The surface this nanobody covers is a stretch of beta strands and neighbouring loops on a DUF306 domain-containing protein from Rheinheimera. It is a mixed patch, with methionine, leucine and phenylalanine side chains lying among polar and charged ones.

Target sequence: MLFFKRLTVFSAAALLAACQQVNLPQGDYQQLSAEETEKPLQLLLQEGKISGFTGCNNVMGQYSLDKGELVVSQLASTMMACAPEDMQREQQFNQFLQNRPKVSIEDNVLILSENETIYQFSLR

Starting nanobody: QVQLQESGGGLVQAGGSLRLSCAASGSISSNSLMTWYRQAPGKQREWVATMLSPAFKSYASSVEGRFTLSRDNAKNTVYLQMNSLKPEDTAVYYCNLRRGSVNYWGQGTQVTVSS

Backbone model:
């Protein structure tokens, strides 16, 4: 009865594939911001590669979707010093990206959420 | 204000090479994100490659292994070395500099690859 183990593996794989049906259009995303004094965050999502502006520095790394969550890895950053406000925004956003935020797309708005924290981006 | 000027485009036979340049009027130092895009007639603009630094570069799968980014900080210039060119590489190539939330665009340079 060696083939029944392969059957159970296929069933589990099918369930995982169904959970990953979130469509994330590739492209250049700019943060929707209500604060005029803040520099908008920016993300370029292309072929599993992420780059962008995180509030003070530019970043580059890899991304994937896993069960509707954005998984960011191998994130490199420039080393610029900015005003404390911008450095705090950057630290918060970098931590947020590392926490596997949930992805949703509504009317070409990318919504990233983790607990009570939400960031919204428009596709440019 | 930064201005970008692409150069190095032209007509080349399939299998040939070109090197594109993107010269900036200001510093393109370590806190700038440089991206190449291309647009063929009747098609949407397509991402080609992005450079954060000489150590961190990414490429579209359609060009990986054939195209190489480099930078000359003394000249404030980023290069795109394009080898093993194919007819489907025919497009206007644009460079983009991102500094903070501000984007700067060049005027583009035409690359035409004949069979």
């Amino acid at each position: 009865m060696l083939f029944f183990k392969r059957l159970t593996v296929f069933s589990a794989a099918a369930l995982l594939a169904a959970c990953q049906q979130v469509n994330l259009p590739q492209g250049d995303y700019q943060q929707l911001s209500a604060e005029e004094t803040e520099k908008p965050l920016q993300l370029l999502l292309q072929e599993g590669k992420i780059s962008g502006f995180t509030g003070c520095n530019n970043v580059m790394g890899q991304y994937s979707l896993d069960k509707g969550e954005l998984v960011v890895s191998q994130l490199a950053s420039t080393m610029m010093a900015c005003a404390p406000e911008d450095m705090q925004r950057e630290q918060q956003f970098n931590q947020f990206l590392q926490n596997r935020p949930k992805v949703s797309i509504e009317d070409n708005v990318l919504i990233l959420s983790e607990n009570e924290t939400i960031y919204q981006f428009s596709l440019r | 204000q930064v201005q970008l000027q692409e150069s190095g485009g032209g007509l080349v036979q399939a299998g040939g090479s070109l090197r594109l340049s993107c010269a900036a009027s200001g510093s393109i130092s370590s806190n700038s994100l440089m991206t190449w895009y291309r647009q063929a007639p009747g098609k949407q603009r397509e991402w080609v490659a992005t450079m954060l630094s000489p150590a961190f570069k990414s490429y579209a799968s359609s060009v990986e292994g054939r195209f190489t980014l480099s930078r000359d900080n003394a000249k404030n210039t980023v290069y795109l070395q394009m080898n093993s060119l194919k007819p489907e590489d025919t497009a206007v190539y644009y460079c983009n500099l991102r500094r903070g939330s501000v984007n700067y665009w060049g005027q583009g340079t035409q690359v035409t690859v004949s069979s």

Residues are numbered sequentially along each chain, not by an antibody scheme. At the start, the nanobody's CDR1 loop lies against target Ser51, Asn58 and Met80, CDR2 covers the area around Met60 and Ala76, and CDR3 reaches Asp28, Lys39 and Gln42. Framework residues Trp47 and Ser61 meet the target around Glu47. Every structure and binding outcome here is a computational prediction, and none has been measured. Each mutant is built on, and compared with, the working design, meaning the best one so far. Replacements are always in the nanobody.

The first mutant is p.Asn31Ser, in CDR1. Asn31 rests against target Met80, and its backbone forms a hydrogen bond to target Asn58. Predicted affinity falls. Serine touches target Thr78 but keeps neither original contact, so the shorter side chain probably fails to hold this part of the loop in place. Asn31 stays.

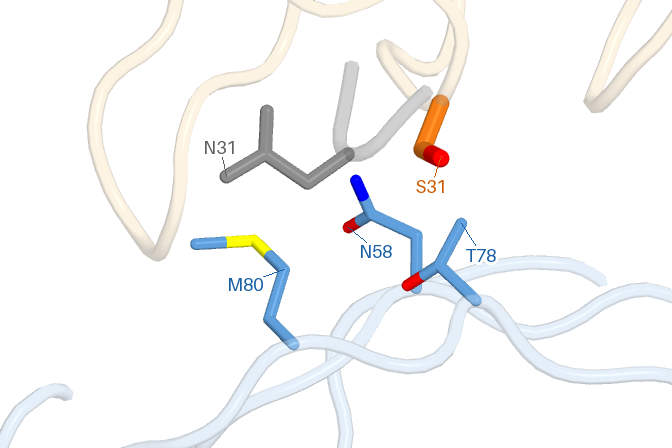
The p.Asn31Ser replacement beside target Asn58, Thr78 and Met80, with the old side chain gray, the new one orange and target residues blue. Throughout, dashed lines are the polar contacts of just the one model drawn; the text goes by what most predictions agree on, which may be fewer bonds.

Next comes p.Met34Ile + p.Gly100Phe. Met34 in CDR1 has no steady contact with the target, while Gly100 in CDR3 only grazes target Gln42 and Phe53. Predicted affinity rises, and the pair enters the working design. Ile34 still makes no steady contact, but Phe100 lies against target Lys39 and Phe53. An aromatic ring suits both another ring and the hydrocarbon stem of a lysine. That makes Phe100 the likelier contributor, although the two replacements are not separated.

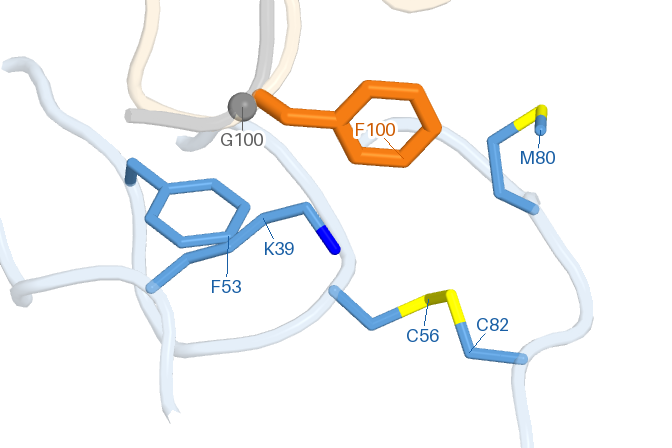
The p.Gly100Phe replacement with target Lys39, Phe53, Cys56, Met80 and Cys82.

In p.Ser32Arg + p.Asn103Ala, both old residues are peripheral: Ser32 in CDR1 brushes target Asn58, and Asn103 in CDR3 brushes target Gln42. The result is a fall in predicted affinity. Arg32 gains no more contact than serine had, and Ala103 has no steady partner. Such small contact changes do not explain the loss, and the pair is dropped.

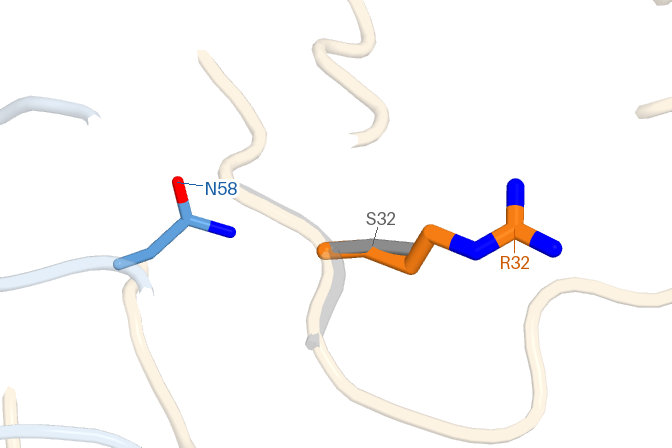
The p.Ser32Arg replacement near target Asn58.

Two CDR2 residues change in p.Ser53Thr + p.Ser58Gln. Ser53 has no steady target contact, and Ser58 leans on target Lys49. Here predicted affinity rises, and both are carried forward. Thr53 remains out of steady contact. Gln58 keeps Lys49, adds packing against target Met60 and hydrogen-bonds to the backbone of target Gly61. Glutamine's extra length plausibly brings its amide within reach of the strand, though a share for Thr53 cannot be excluded.

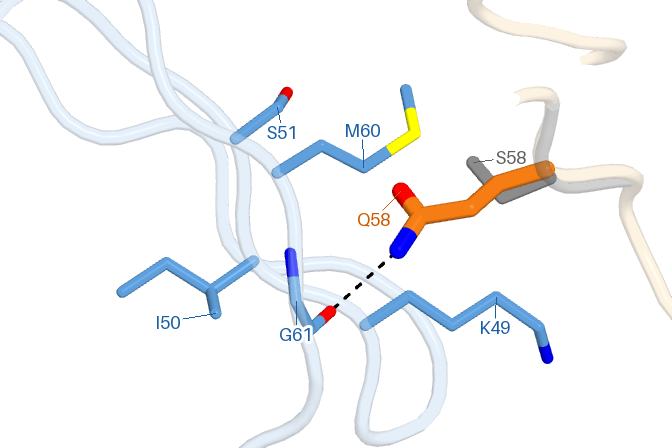
The p.Ser58Gln replacement among target Lys49, Ile50, Ser51, Met60 and Gly61.

The mutant p.Asn31Leu + p.Met51Val alters Asn31, with its links to target Asn58 and Met80, and CDR2's Met51, which scarcely touches target Met60. Predicted affinity falls sharply. No reliable bound arrangement emerges, so there are no new contacts to read. Leucine may be a poor substitute for the polar asparagine, but Val51 could equally disturb CDR2. Neither is kept.

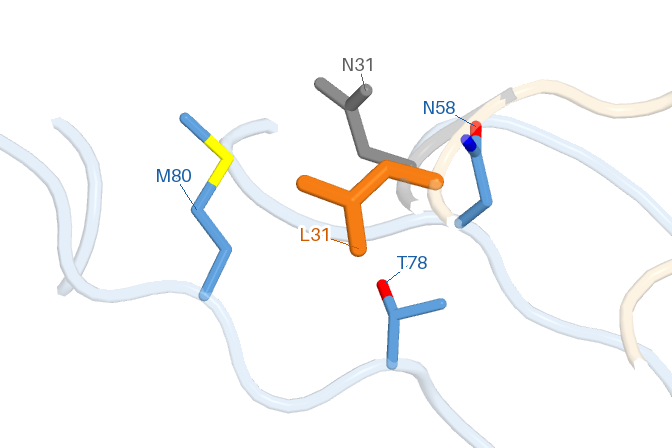
The p.Asn31Leu replacement with target Asn58, Thr78 and Met80.

With p.Thr50Tyr + p.Ser101Gly, the changes span two loops. Thr50 in CDR2 sits against target Met60. Ser101 in CDR3 contacts target Pro40 and Gln42, bonding to the latter through its own backbone. Again there is a large fall in predicted affinity, and the nanobody cannot be placed with confidence. Tyrosine may be too bulky for the space beside Met60, and glycine may loosen CDR3. The working design is unchanged.

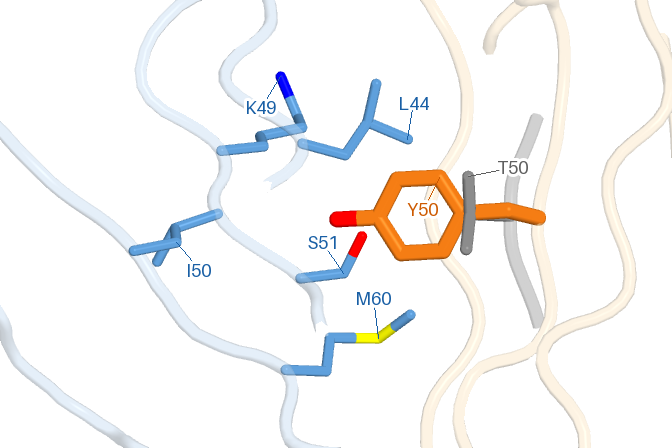
The p.Thr50Tyr replacement, laid onto the earlier design's pose, with target Leu44, Lys49, Ile50, Ser51 and Met60.

Both replacements in p.Ser30Pro + p.Leu33Phe are in CDR1. Ser30 skims target Thr78 and Met80, while Leu33 nestles against target Ser51 and Asn58. Predicted affinity falls a long way, so the pair is set aside. Pro30 only skims Thr78, and Phe33 keeps Asn58 but trades Ser51 for target Gly52. The ring may fit poorly against these strands, or proline may constrain the loop unfavorably.

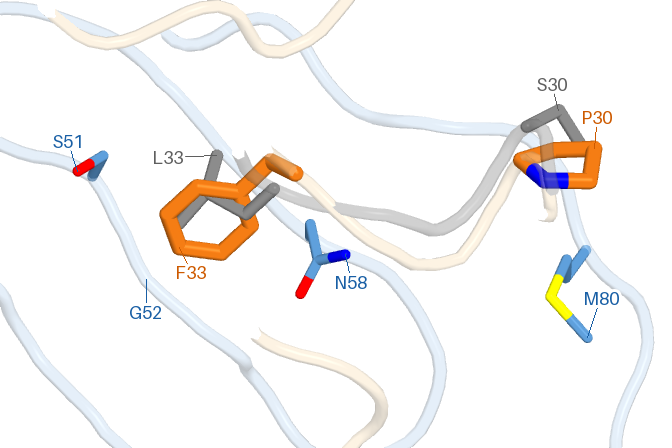
The p.Leu33Phe and p.Ser30Pro replacements with target Ser51, Gly52, Asn58 and Met80.

Two starting residues return in p.Ile34Met + p.Gln58Ser. Ile34 has no steady contact, whereas Gln58 engages target Lys49, Met60 and the Gly61 backbone. The fall in predicted affinity is steep. Met34 makes no steady contact either, and Ser58 retains only Lys49. Losing the glutamine's reach is the most visible explanation, though position 34 could matter by supporting the nanobody's own fold. Ile34 and Gln58 remain.

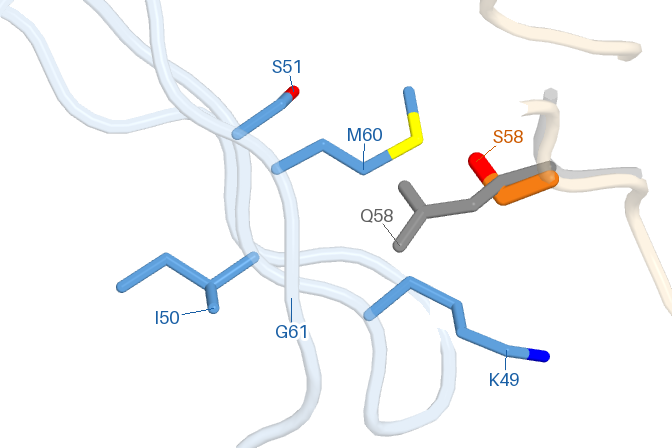
The p.Gln58Ser replacement with target Lys49, Ile50, Ser51, Met60 and Gly61.

The mutant p.Leu33Phe + p.Arg98Lys changes the leucine over target Ser51 and Asn58 together with a CDR3 arginine. Arg98 forms a salt bridge with target Asp28, and both packs against and hydrogen-bonds to target Gln42. Predicted affinity falls heavily, and neither replacement is adopted. Phe33 again swaps Ser51 for Gly52, and Lys98 keeps only the salt bridge. The nanobody's Leu52 also loses target Ala76 and Ser77, hinting that the disturbance spreads into CDR2.

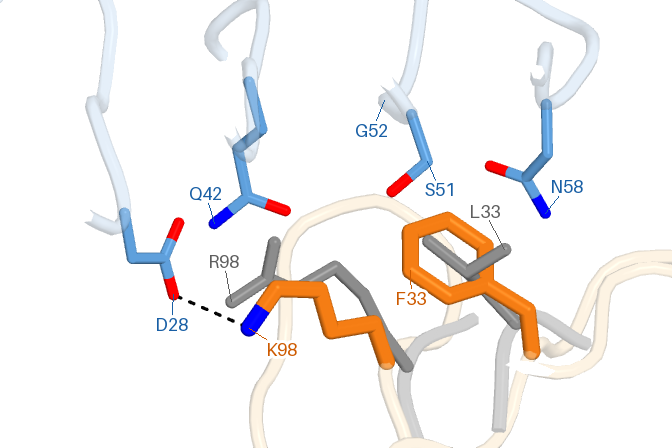
The p.Leu33Phe and p.Arg98Lys replacements with target Asp28, Gln42, Ser51, Gly52 and Asn58.

In p.Asn31Glu + p.Leu33Ile, the residues replaced are the two that meet target Asn58, with Asn31 also touching Met80 and Leu33 also touching Ser51. This mutant shows a large fall in predicted affinity and is discarded. Glu31 preserves both of the asparagine's contacts, but Ile33 loses Ser51, and the nanobody's Leu52 loses target Ser77. Isoleucine branches closer to the backbone than leucine and may fit less well, although the new charge at 31 could also be costly.

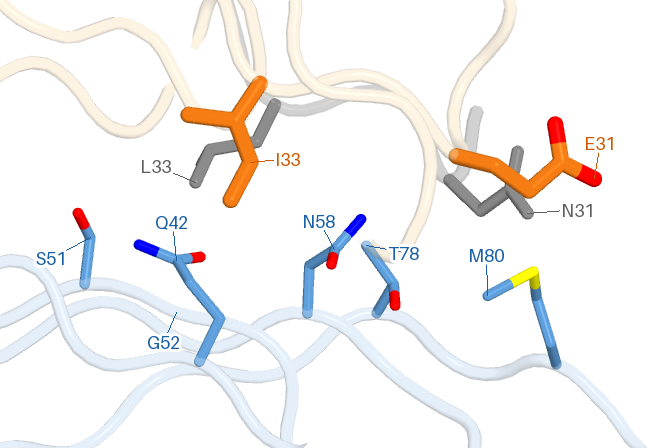
The p.Asn31Glu and p.Leu33Ile replacements with target Gln42, Ser51, Gly52, Asn58, Thr78 and Met80.

Now p.Arg98Lys appears alone, replacing the arginine that holds target Asp28 and Gln42. Predicted affinity is essentially unchanged, and Arg98 stays. Lysine keeps the salt bridge and the packing on Gln42, without the hydrogen bond. Elsewhere, the nanobody's Leu33 gains target Gly52 and its Phe100 loses target Phe53. Either positive side chain appears to serve, which points to Phe33 as the main liability in p.Leu33Phe + p.Arg98Lys.

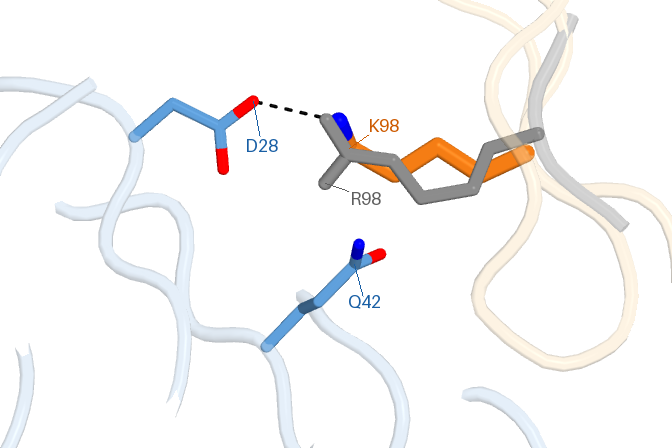
The p.Arg98Lys replacement with target Asp28 and Gln42.

Another single replacement, p.Ser30His, changes a residue in only glancing contact with target Thr78 and Met80. Predicted affinity holds about level. Histidine touches the same two residues just as lightly, suggesting that this rim position has room for a larger side chain but little use for it. The working design keeps serine.

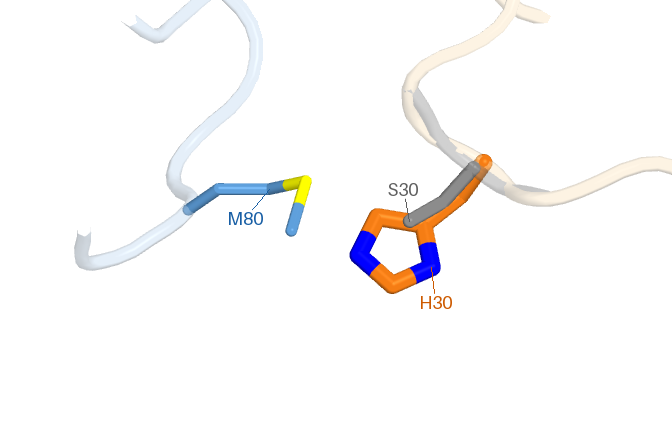
The p.Ser30His replacement near target Met80.

The mutant p.Asn31Leu + p.Leu52Trp pairs the asparagine beside target Asn58 and Met80 with a well-connected CDR2 residue. Leu52 lies across target Asn58, Val59 and Met60 on one side and Ala76, Ser77 and Thr78 on the other. Predicted affinity falls drastically, and no dependable model of the complex results. Tryptophan may overfill the site, but Leu31 was also present in an earlier large loss, so the cause is unresolved. Neither goes forward.

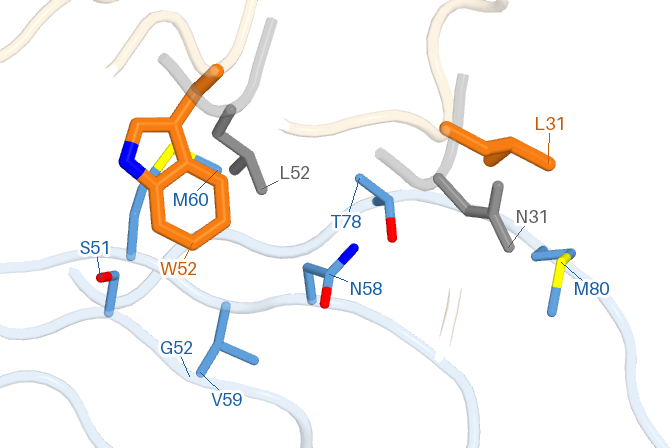
The p.Leu52Trp and p.Asn31Leu replacements with target Ser51, Gly52, Asn58, Val59, Met60, Thr78 and Met80.

In p.Gln58Lys + p.Phe100Gly, the outgoing glutamine contacts target Lys49, Met60 and Gly61, and the outgoing phenylalanine contacts target Lys39 and Phe53. A large fall in predicted affinity follows, with the nanobody's placement left uncertain. Lysine would put a positive charge beside target Lys49, and glycine removes the ring altogether. Either could hurt, and both old residues stay.

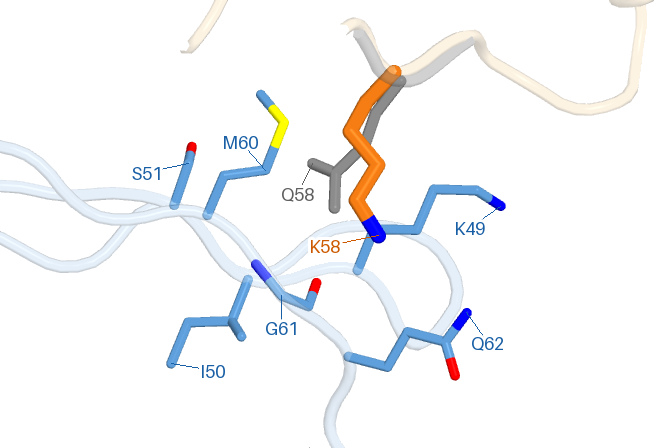
The p.Gln58Lys replacement, laid onto the earlier design's pose, with target Lys49, Ile50, Ser51, Met60, Gly61 and Gln62.

Next is p.Tyr59Arg + p.Arg98Phe. Tyr59 in CDR2 lightly touches target Glu47 and Lys49, and Arg98 pairs with target Asp28 while contacting Gln42. Predicted affinity falls far below that of the working design, which stands. Arg59 merely grazes Lys49. Phe98 lies against target Gln42 and Phe53 but cannot form the salt bridge. The nanobody's Phe100 also loses Phe53, and Ser101 loses its backbone bond to Gln42. The new ring seems to rearrange CDR3 while giving up a useful charge, though Arg59 may contribute.

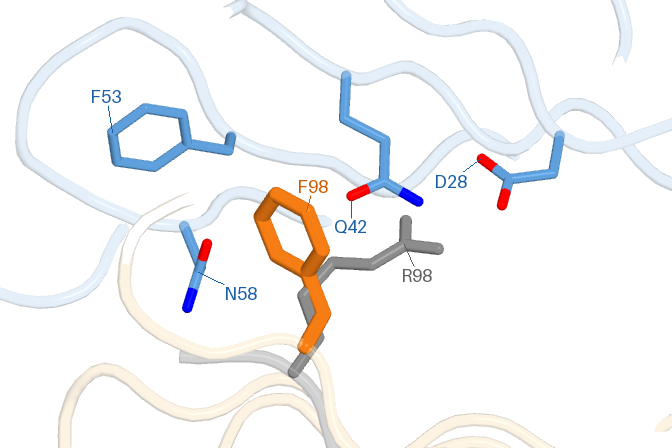
The p.Arg98Phe replacement with target Asp28, Gln42, Phe53 and Asn58.

The single replacement p.Leu52Ala shortens the side chain spanning target Asn58 to Met60 and Ala76 to Thr78. Predicted affinity falls steeply, so leucine is retained. Alanine reaches only Met60. The nanobody's Leu33 also loses target Ser51, and a new hydrogen bond from its Gln58 to the backbone of target Ile50 does not compensate. Leucine's hydrophobic bulk probably fills the space between strand and loop, where a methyl group leaves a gap.

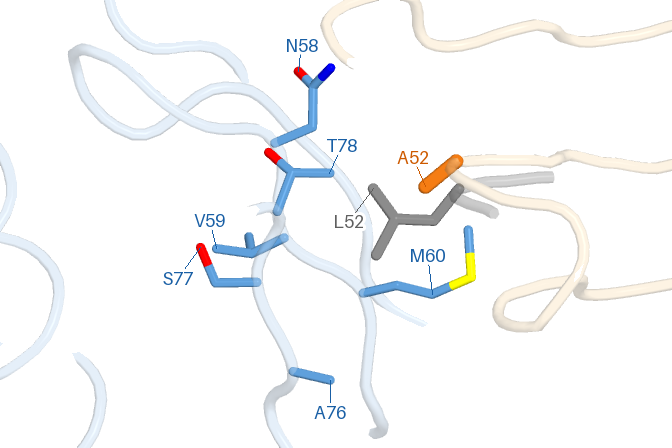
The p.Leu52Ala replacement with target Asn58, Val59, Met60, Ala76, Ser77 and Thr78.

At the end of CDR1, p.Thr35Val replaces a threonine that hardly touches target Leu44. Predicted affinity rises, and valine joins the working design. Val35 packs against Leu44: it has nearly threonine's shape, with a methyl in place of the hydroxyl, which likely suits a hydrophobic neighbour better. The nanobody's Gln58 also gains a hydrogen bond to the backbone of target Ile50, and Ser101 gains one to target Gln42, while Arg98 lets go of Gln42.

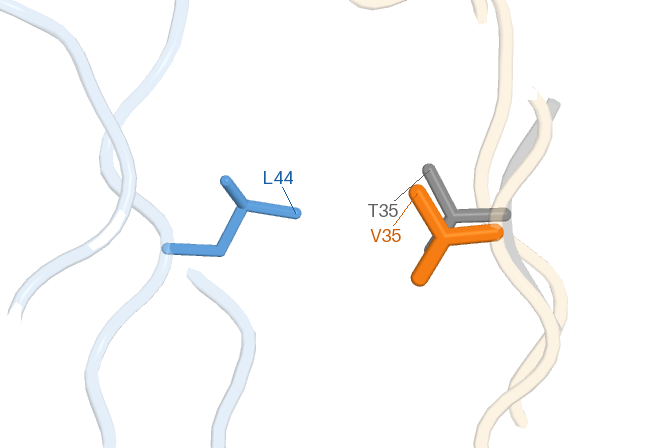
The p.Thr35Val replacement beside target Leu44.

That makes p.Met34Ile + p.Thr35Val + p.Ser53Thr + p.Ser58Gln + p.Gly100Phe the best design overall. Its predicted affinity is far above that of the starting nanobody, and its interface is modelled with confidence.

Final nanobody: QVQLQESGGGLVQAGGSLRLSCAASGSISSNSLIVWYRQAPGKQREWVATMLTPAFKQYASSVEGRFTLSRDNAKNTVYLQMNSLKPEDTAVYYCNLRRFSVNYWGQGTQVTVSS

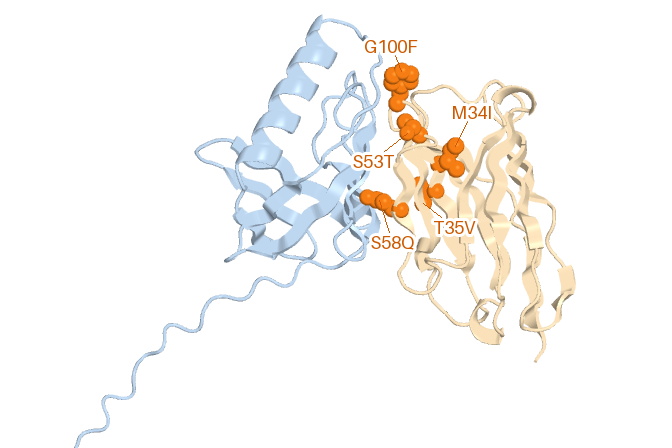
The final complex, with the target pale blue, the nanobody pale orange and side chains that differ from the start as orange spheres.

On this target, the predictions favor well-fitted hydrophobic side chains: leucine at nanobody position 52 between the target's Met60 strand and Thr78 loop, leucine at 33 over Ser51 and Asn58, and valine at 35 against Leu44. They also favor phenylalanine at 100, which finally contacts target Lys39, Phe53 and Met80, though it was never changed alone. Ile34 and Thr53 come along without a demonstrated role of their own.

The preferred polar residues are asparagine at 31, a glutamine at 58 that reaches the target backbone at Ile50 and Gly61, and a positive side chain at 98 facing target Asp28. The nanobody's Thr50 and Ser101 are best left as they are, and its Trp47, Phe56 and Ser61 make contacts but remain untested. The clearest things to avoid are shrinking Leu52, shortening Asn31 and putting a phenylalanine ring at 33. Evidence from paired replacements also counsels against large aromatics at 50 or 52, isoleucine at 33, serine or lysine at 58, and losing the charge at 98.